# Minibinder design against a Bathyarchaeota protein

The target was a formylmethanofuran dehydrogenase subunit E domain-containing protein from unclassified Candidatus Bathyarchaeota.

Target sequence: MKTAKSEINEELTSLIEKAADFHGHLGPFLVIGVRMGSSAKKVFNENAGESDELRVTARLPLLTPFSCILDGIQATTRCTVGNQKLRMENSQEKIAVYFEQENSDKTLRLHVNPKIIEYLKNRYSERASNEELAQEIASMPQSQLFIIEKR

Starting minibinder: MPDPSESDAYELFRRLMLLALKELEDDAGSPERKAERRAAIREFAERFPDADLSPSARAELEEIARYFAAR

Structure prediction before any mutation:
């Protein structure tokens, strides 16, 4: 007998390890990107359409650590700047990522919950390591991480 | 026991990380905030050029410092 939680944790762990290897280190914003990509794969993944051409537009400060989100998304979705499926827009106001699928009206808009940014500020003030924070982000419920808008 | 040198370097890393996270705030472009960032970067470079930070912390610090130096 197997549990869905056990399988999800193994898959998420594998994605995080792949993203960290690609990115060069582990941190909480990298994992936020992995979680965004995983959410999008769930929404668009069922292979219901013949096309699985996902496209991503990310609006965030093009500044570490925020920009580490981009690598998490790229490693998880294979939507990259290089294959022109990921576009970046510099924004100093919000962290928002938009997913859409070619030949579909379906979109997914994820905004990082501002409470997560405040949480991370507090945890860094408490001397938490990047590795600790990455694990905490990996374990949080999606509803705590993102404000989700559907069109 | 924590190495006092490592503890001080981690405090400055944390300060720079907090300043980076505050870039989302409305007054991130103020002269005061810019001066605070420059002072923190200068202090870190002067006091801890060889600090033994984790690879993750060092990579993030270097990227943040590069970003703020260009501002």

All structures and effects on binding were computed, not measured, and reflect how a structure prediction model judged the interface.

## The binder's helices and first connecting loop

Trial 1 made S7R/A28G/S56E/E60R in the starting design, the initial baseline, which had no reliable placement on the target and thus no assignable contacts. The variant was predicted to associate less readily than the baseline. It could not be placed either, so contacts offered no explanation.

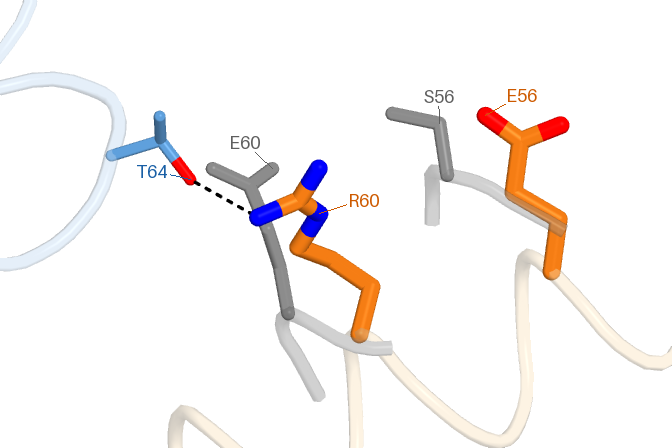
E60R and S56E near target Thr64, with the old binder overlaid on the new pose (old side chains gray, new ones orange, target residues blue). Each close-up shows one of several predicted models, with close polar atoms joined by dashes; a bond that most other predictions lack is treated as absent in the text.

Trial 2 applied R14L/E23N/L24F/D26P to helix 1 and the following loop of the same baseline. What this did was reduce predicted binding. The pose remained uncertain, as did the cause.

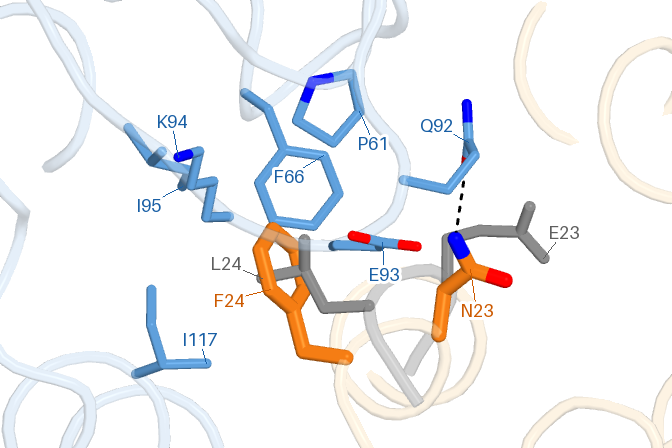
L24F and E23N beside target Pro61, Phe66 and Gln92 to Ile95.

Trial 3 changed two neighbors in helix 1 with L24Y/E25R. In silico, the pair lowered affinity for the target. Again, no dependable pose emerged to interpret.

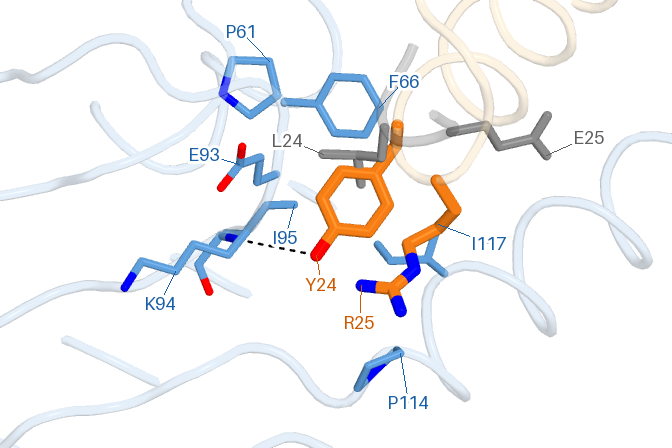
L24Y and E25R near target Phe66, Glu93, Pro114 and Ile117.

Trial 4 introduced L21F/K22A/R42A/D50R into helices 1 and 2, still without known contacts. The variant was predicted to associate more readily and became the baseline. It now docked clearly, with binder Phe21 against target Phe29, Phe66, Ile117, Leu120, Lys121 and Tyr124. The other new residues made no lasting contact. An aromatic ring plausibly filled this largely hydrophobic pocket better than leucine, although L21F was never tested alone.

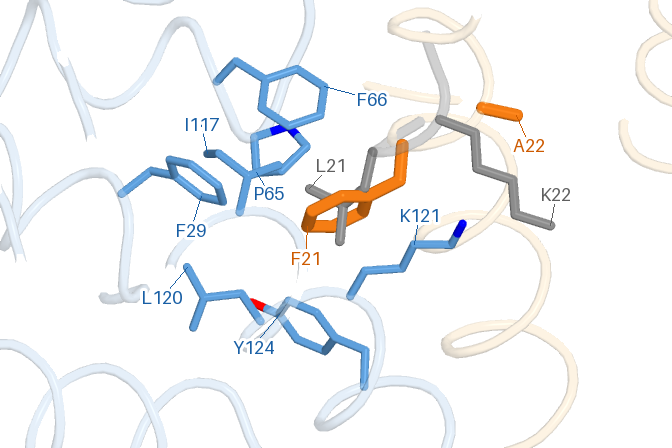
L21F and K22A with target Phe29, Phe66, Leu120, Lys121 and Tyr124.

Trial 5 tested E25A/D27P/E60R. Binder Glu25 had formed a salt bridge with target Lys121, and binder Asp27 had no stable partner. Binder Glu60 had touched target His25 and Thr64 and hydrogen-bonded to Asn130. What these substitutions did was boost predicted binding greatly, and all were carried forward.

The binder shifted, setting Ala25 against target Ile117 and Glu118, and Pro27 against target Glu93, while its Arg60 lay free. Binder Arg14 gained a hydrogen bond to the target's Ser125 backbone. Removing acidic side chains may have eased the approach to the target's glutamates, outweighing the lost salt bridge.

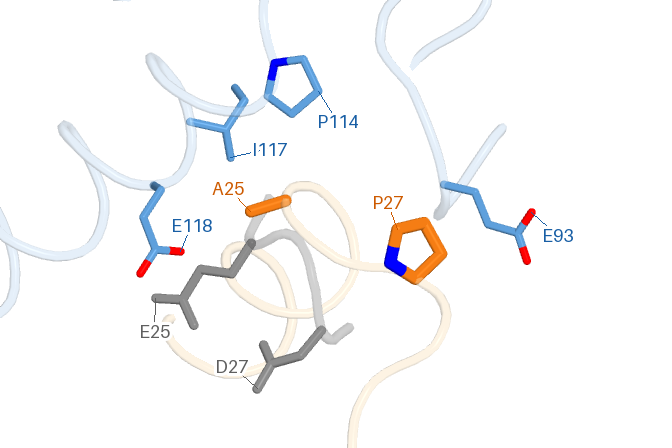
E25A and D27P near target Glu93, Ile117 and Glu118, with the old binder overlaid on the new pose.

## The target's Phe66 pocket and surrounding loops

Trial 6 made F21M/K34R/I64L/A70S. In the binder, Phe21 had occupied the pocket, Lys34 had no partner, Ile64 had rested on target Leu63, and Ala70 had grazed target Asn90 and Gln92. In silico, affinity was about unchanged, and the baseline stayed. Met21 and Leu64 kept their predecessors' contacts, and Ser70 hydrogen-bonded to target Gln92. Similar hydrophobic side chains seemed tolerable in this combination.

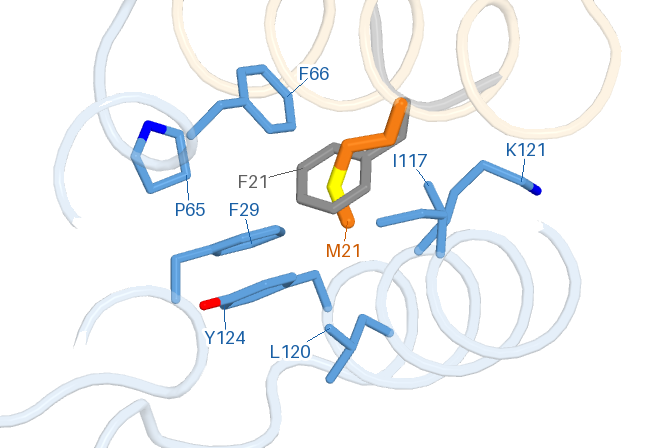
F21M among target Phe29, Phe66, Leu120 and Tyr124.

Trial 7 combined S7R/Y10R/I64L. Binder Ser7 had no steady contact, whereas Tyr10 had hydrogen-bonded to target Arg127 and Ile64 had touched target Leu63. The variant was predicted to associate far less readily than the baseline. The pose moved, none of the new residues engaged the target, and binder Leu24 left target Glu93, Lys94 and Ile95. Since I64L had been tolerated in trial 6, the arginines were likelier causes, perhaps through repulsion by target Arg127.

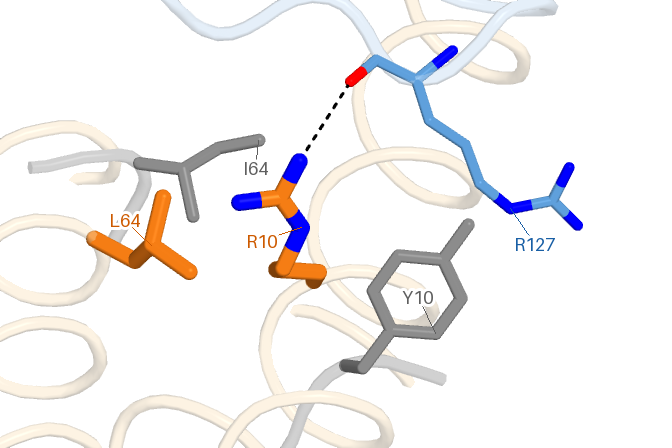
I64L and Y10R with target Arg127, the old binder overlaid on the new pose.

Trial 8 introduced Y10W/L18S/F21E/E63M. Binder Tyr10 had met target Arg127, Leu18 target Ser125, and Phe21 the pocket. Binder Glu63 had touched target Leu63 and hydrogen-bonded to the backbone and side chain of Thr64. The effect was to reduce predicted binding sharply. No credible pose remained. Burying a carboxylate in the hydrophobic pocket was probably costly, and methionine could not reproduce the hydrogen bonds of binder Glu63.

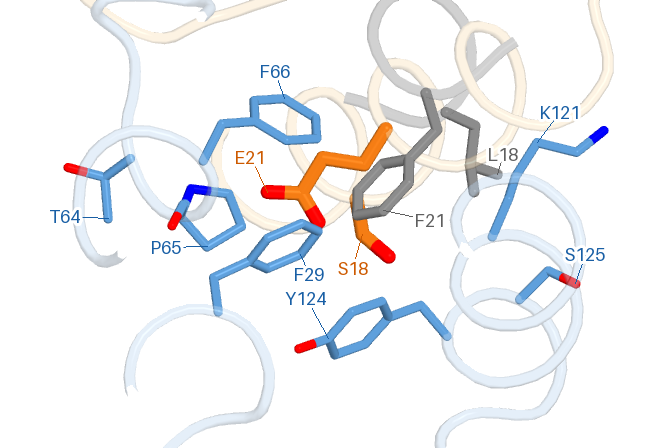
F21E and L18S near target Phe29, Phe66, Tyr124 and Ser125, with the variant overlaid on the earlier pose.

Trial 9 tested L24F/Y67F. Binder Leu24 had nestled among target Pro61, Phe66, Glu93, Lys94, Ile95 and Ile117. Binder Tyr67 had lain against target Pro61, Leu63 and Gln92, its backbone hydrogen-bonding to Gln92. In silico, the pair lowered affinity greatly. In a shifted pose, Phe24 lost target Glu93 and Lys94, and Phe67 moved to target His23 and His25. Extra bulk at position 24, the missing hydroxyl at 67, or both may have upset the fit.

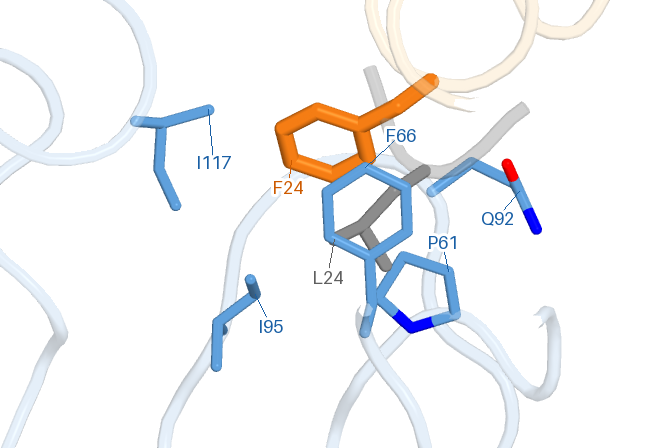
L24F near target Pro61, Phe66 and Ile95, with the old binder overlaid on the new pose.

Trial 10 made R14Q/F21S/A22T/E63I. Binder Arg14 had bonded to the target's Ser125 backbone, Phe21 had filled the pocket, Ala22 had brushed target Lys121, and Glu63 had held target Thr64. The variant was predicted to associate far less readily. It could not be docked reliably, plausibly because serine left the pocket unfilled and isoleucine offered no side-chain hydrogen bonds.

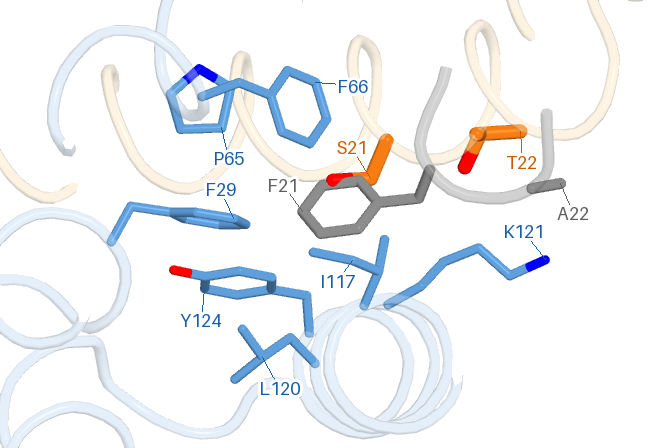
F21S and A22T with target Phe29, Phe66, Lys121 and Tyr124.

## Binder helices 2 and 3 and the target's Thr64 and Gln92 loops

Trial 11 applied A39R/F48A to helix 2, where neither residue had a stable target contact. What the pair did was boost predicted binding, and it entered the baseline. Neither new residue engaged the target, but binder Arg60 gained a hydrogen bond to the target's Thr64 backbone, while Met17 loosened from target Pro65 and Ile64 from target Leu63. The benefit was presumably indirect, perhaps through adjusted packing of the binder's helices.

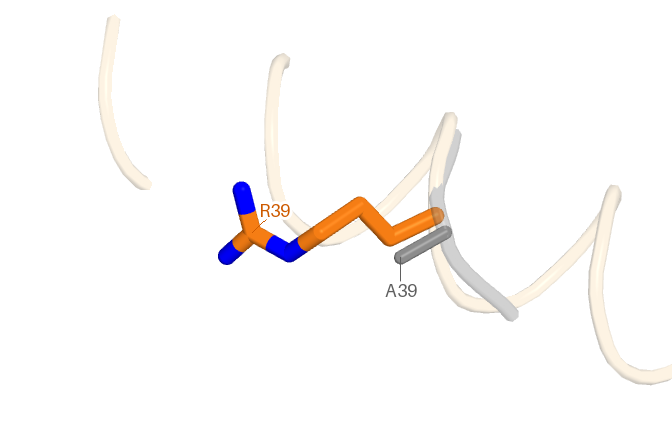
A39R, with no target residue near enough to draw.

Trial 12 tested F21Y/E23R/R37A/E63N. Binder Phe21 had sat in the pocket, Glu23 had grazed target Gln92 and Glu93, and Arg37 and Glu63 had hydrogen-bonded to target Gln92 and Thr64, respectively. In silico, the substitutions lowered affinity. Tyr21 kept the pocket contacts and Arg23 bonded to target Gln92, but binder Asn63 and Arg60 both lacked the bonds to target Thr64. Asparagine, shorter than glutamate and uncharged, may have been unable to hold that loop.

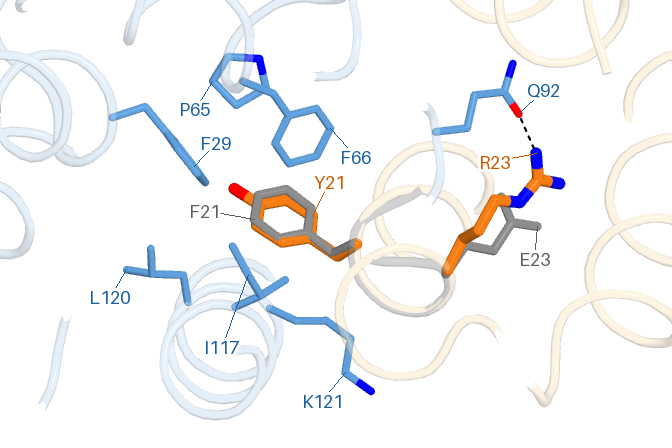
F21Y and E23R near target Phe29, Phe66, Gln92 and Lys121.

Trial 13 introduced F21A/A22Y/I64V/Y67N. Besides Phe21 in the pocket, this replaced binder Ala22 against target Lys121, Ile64 skimming target Leu63, and Tyr67 on target Pro61, Leu63 and Gln92. The variant was predicted to associate far less readily than the baseline. It had no settled pose, probably because aromatic packing was stripped from helices 1 and 3 at once.

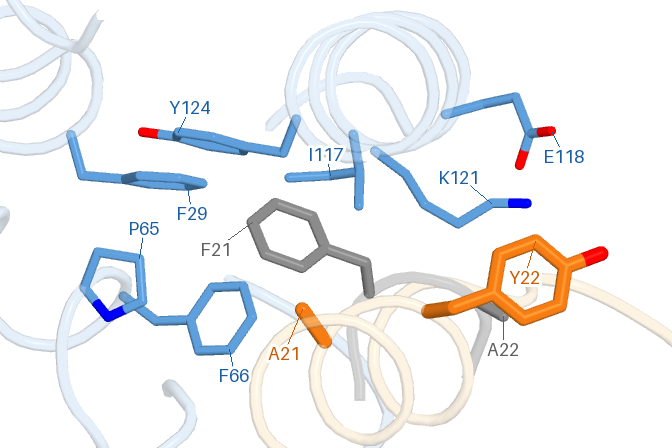
F21A and A22Y near target Phe66, Lys121 and Tyr124, with the variant overlaid on the earlier pose.

Trial 14 made R38S/A65Q at binder positions with no lasting target contact. The effect was to reduce predicted binding greatly. The new residues also lacked partners, yet binder Glu11 lost its salt bridge to target Arg127, and binder Arg14 its hydrogen bonds to the target backbone at Tyr124 and Ser125. Those losses could account for the drop, but the contacts did not reveal how the substitutions caused them.

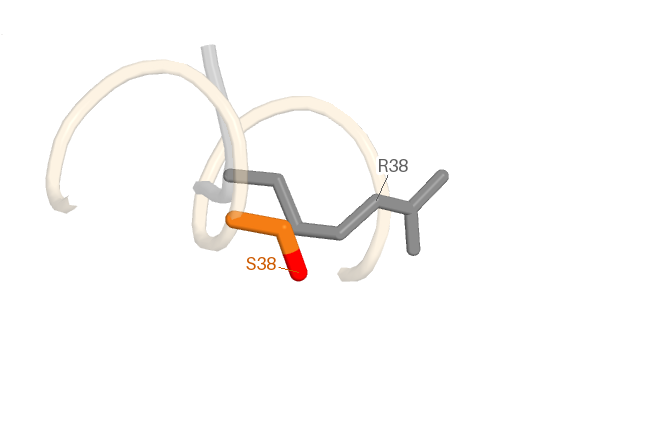
R38S, with no target residue within drawing range.

## The target's Leu63 and the face of binder helix 1

Trial 15 tested D3T/I64F. Binder Asp3 had no partner, and Ile64 had only brushed target Leu63. In silico, the pair lowered affinity. Phe64 made fuller contact with target Leu63, but binder Met17 moved from target Leu63 and Phe66 to Pro65 and Tyr124. The larger ring may have gained its contact at a neighbor's expense.

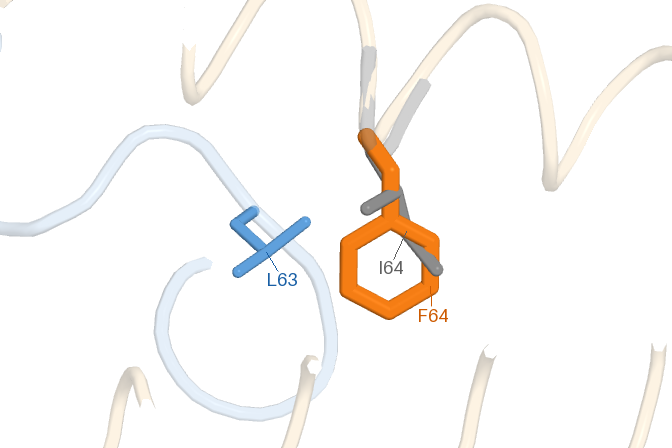
I64F beside target Leu63.

Trial 16 combined F21M/R71Q. Binder Phe21 had filled the pocket, and Arg71 had lightly touched target Gln92 and Glu93. The variant was predicted to associate far less readily. Met21 still occupied the pocket and Gln71 grazed target Gln92, but binder Pro27 lost target Glu93, and binder Met17 moved as in trial 15. F21M had been tolerated in trial 6, so the difference may have come from the accompanying substitutions, including the charge lost near target Glu93, or from the newer baseline.

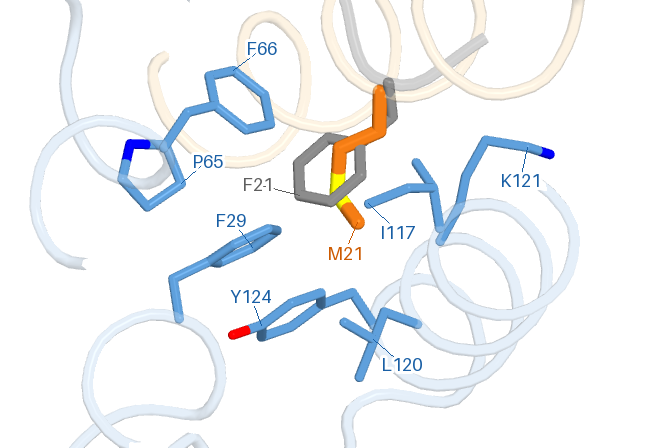
F21M with target Phe29, Phe66, Ile117 and Tyr124.

Trial 17 introduced R14H/E23S/A25Y/P27R. Binder Arg14 had bonded to the target backbone at Tyr124 and Ser125, despite the like charge of nearby Arg127. Binder Glu23 had grazed target Gln92 and Glu93, Ala25 had met target Ile117 and Glu118, and Pro27 target Glu93. What the set did was reduce predicted binding sharply. No trustworthy pose survived. Histidine may have lacked arginine's reach, and tyrosine may have crowded a site suited to alanine.

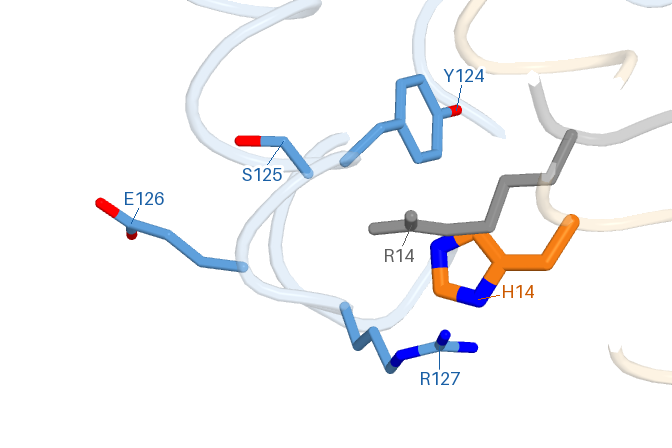
R14H near target Tyr124, Ser125 and Arg127, with the variant overlaid on the earlier pose.

## The whole interface

The best design came from trial 11 and carried L21F/K22A/E25A/D27P/A39R/R42A/F48A/D50R/E60R. It had a confidently modelled interface and was predicted to bind far better than the start.

Final sequence: MPDPSESDAYELFRRLMLLAFAELADPAGSPERKAERRRAIAEFAERAPRADLSPSARARLEEIARYFAAR

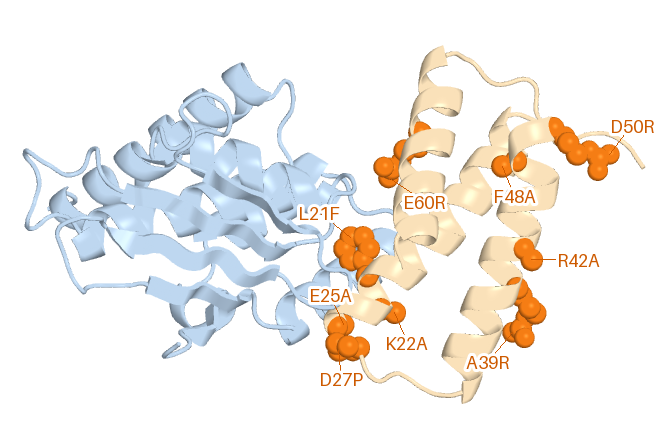
The final complex, with the target pale blue, the binder pale orange and side chains that differ from the start as orange spheres.

The predictions favored a hydrophobic center on binder helix 1. Phe21 sat in the target pocket of Phe29, Phe66, Leu120, Lys121 and Tyr124, while binder Met17, Ala20 and Leu24 surrounded target Phe66. Compact, uncharged Ala22, Ala25 and Pro27 on the binder suited the charged rim at target Lys121, Glu118 and Glu93.

Around that center, they favored long polar side chains: Glu11 for target Arg127, Arg14 for the target's Tyr124 and Ser125 backbone, Arg37 for target Gln92, and Arg60 and Glu63 for target Thr64. Binder Tyr67 added aromatic packing against target Pro61 and Leu63.

They disfavored variants with small or charged residues at binder position 21, aromatic residues at 24, 25 or 64, added arginines at 7 and 10, or replacements of Arg14, Glu63 or Tyr67. Because substitutions always came in groups, these preferences remained inferences. Binder positions without target contacts also called for care, since changing them moved predicted binding in both directions.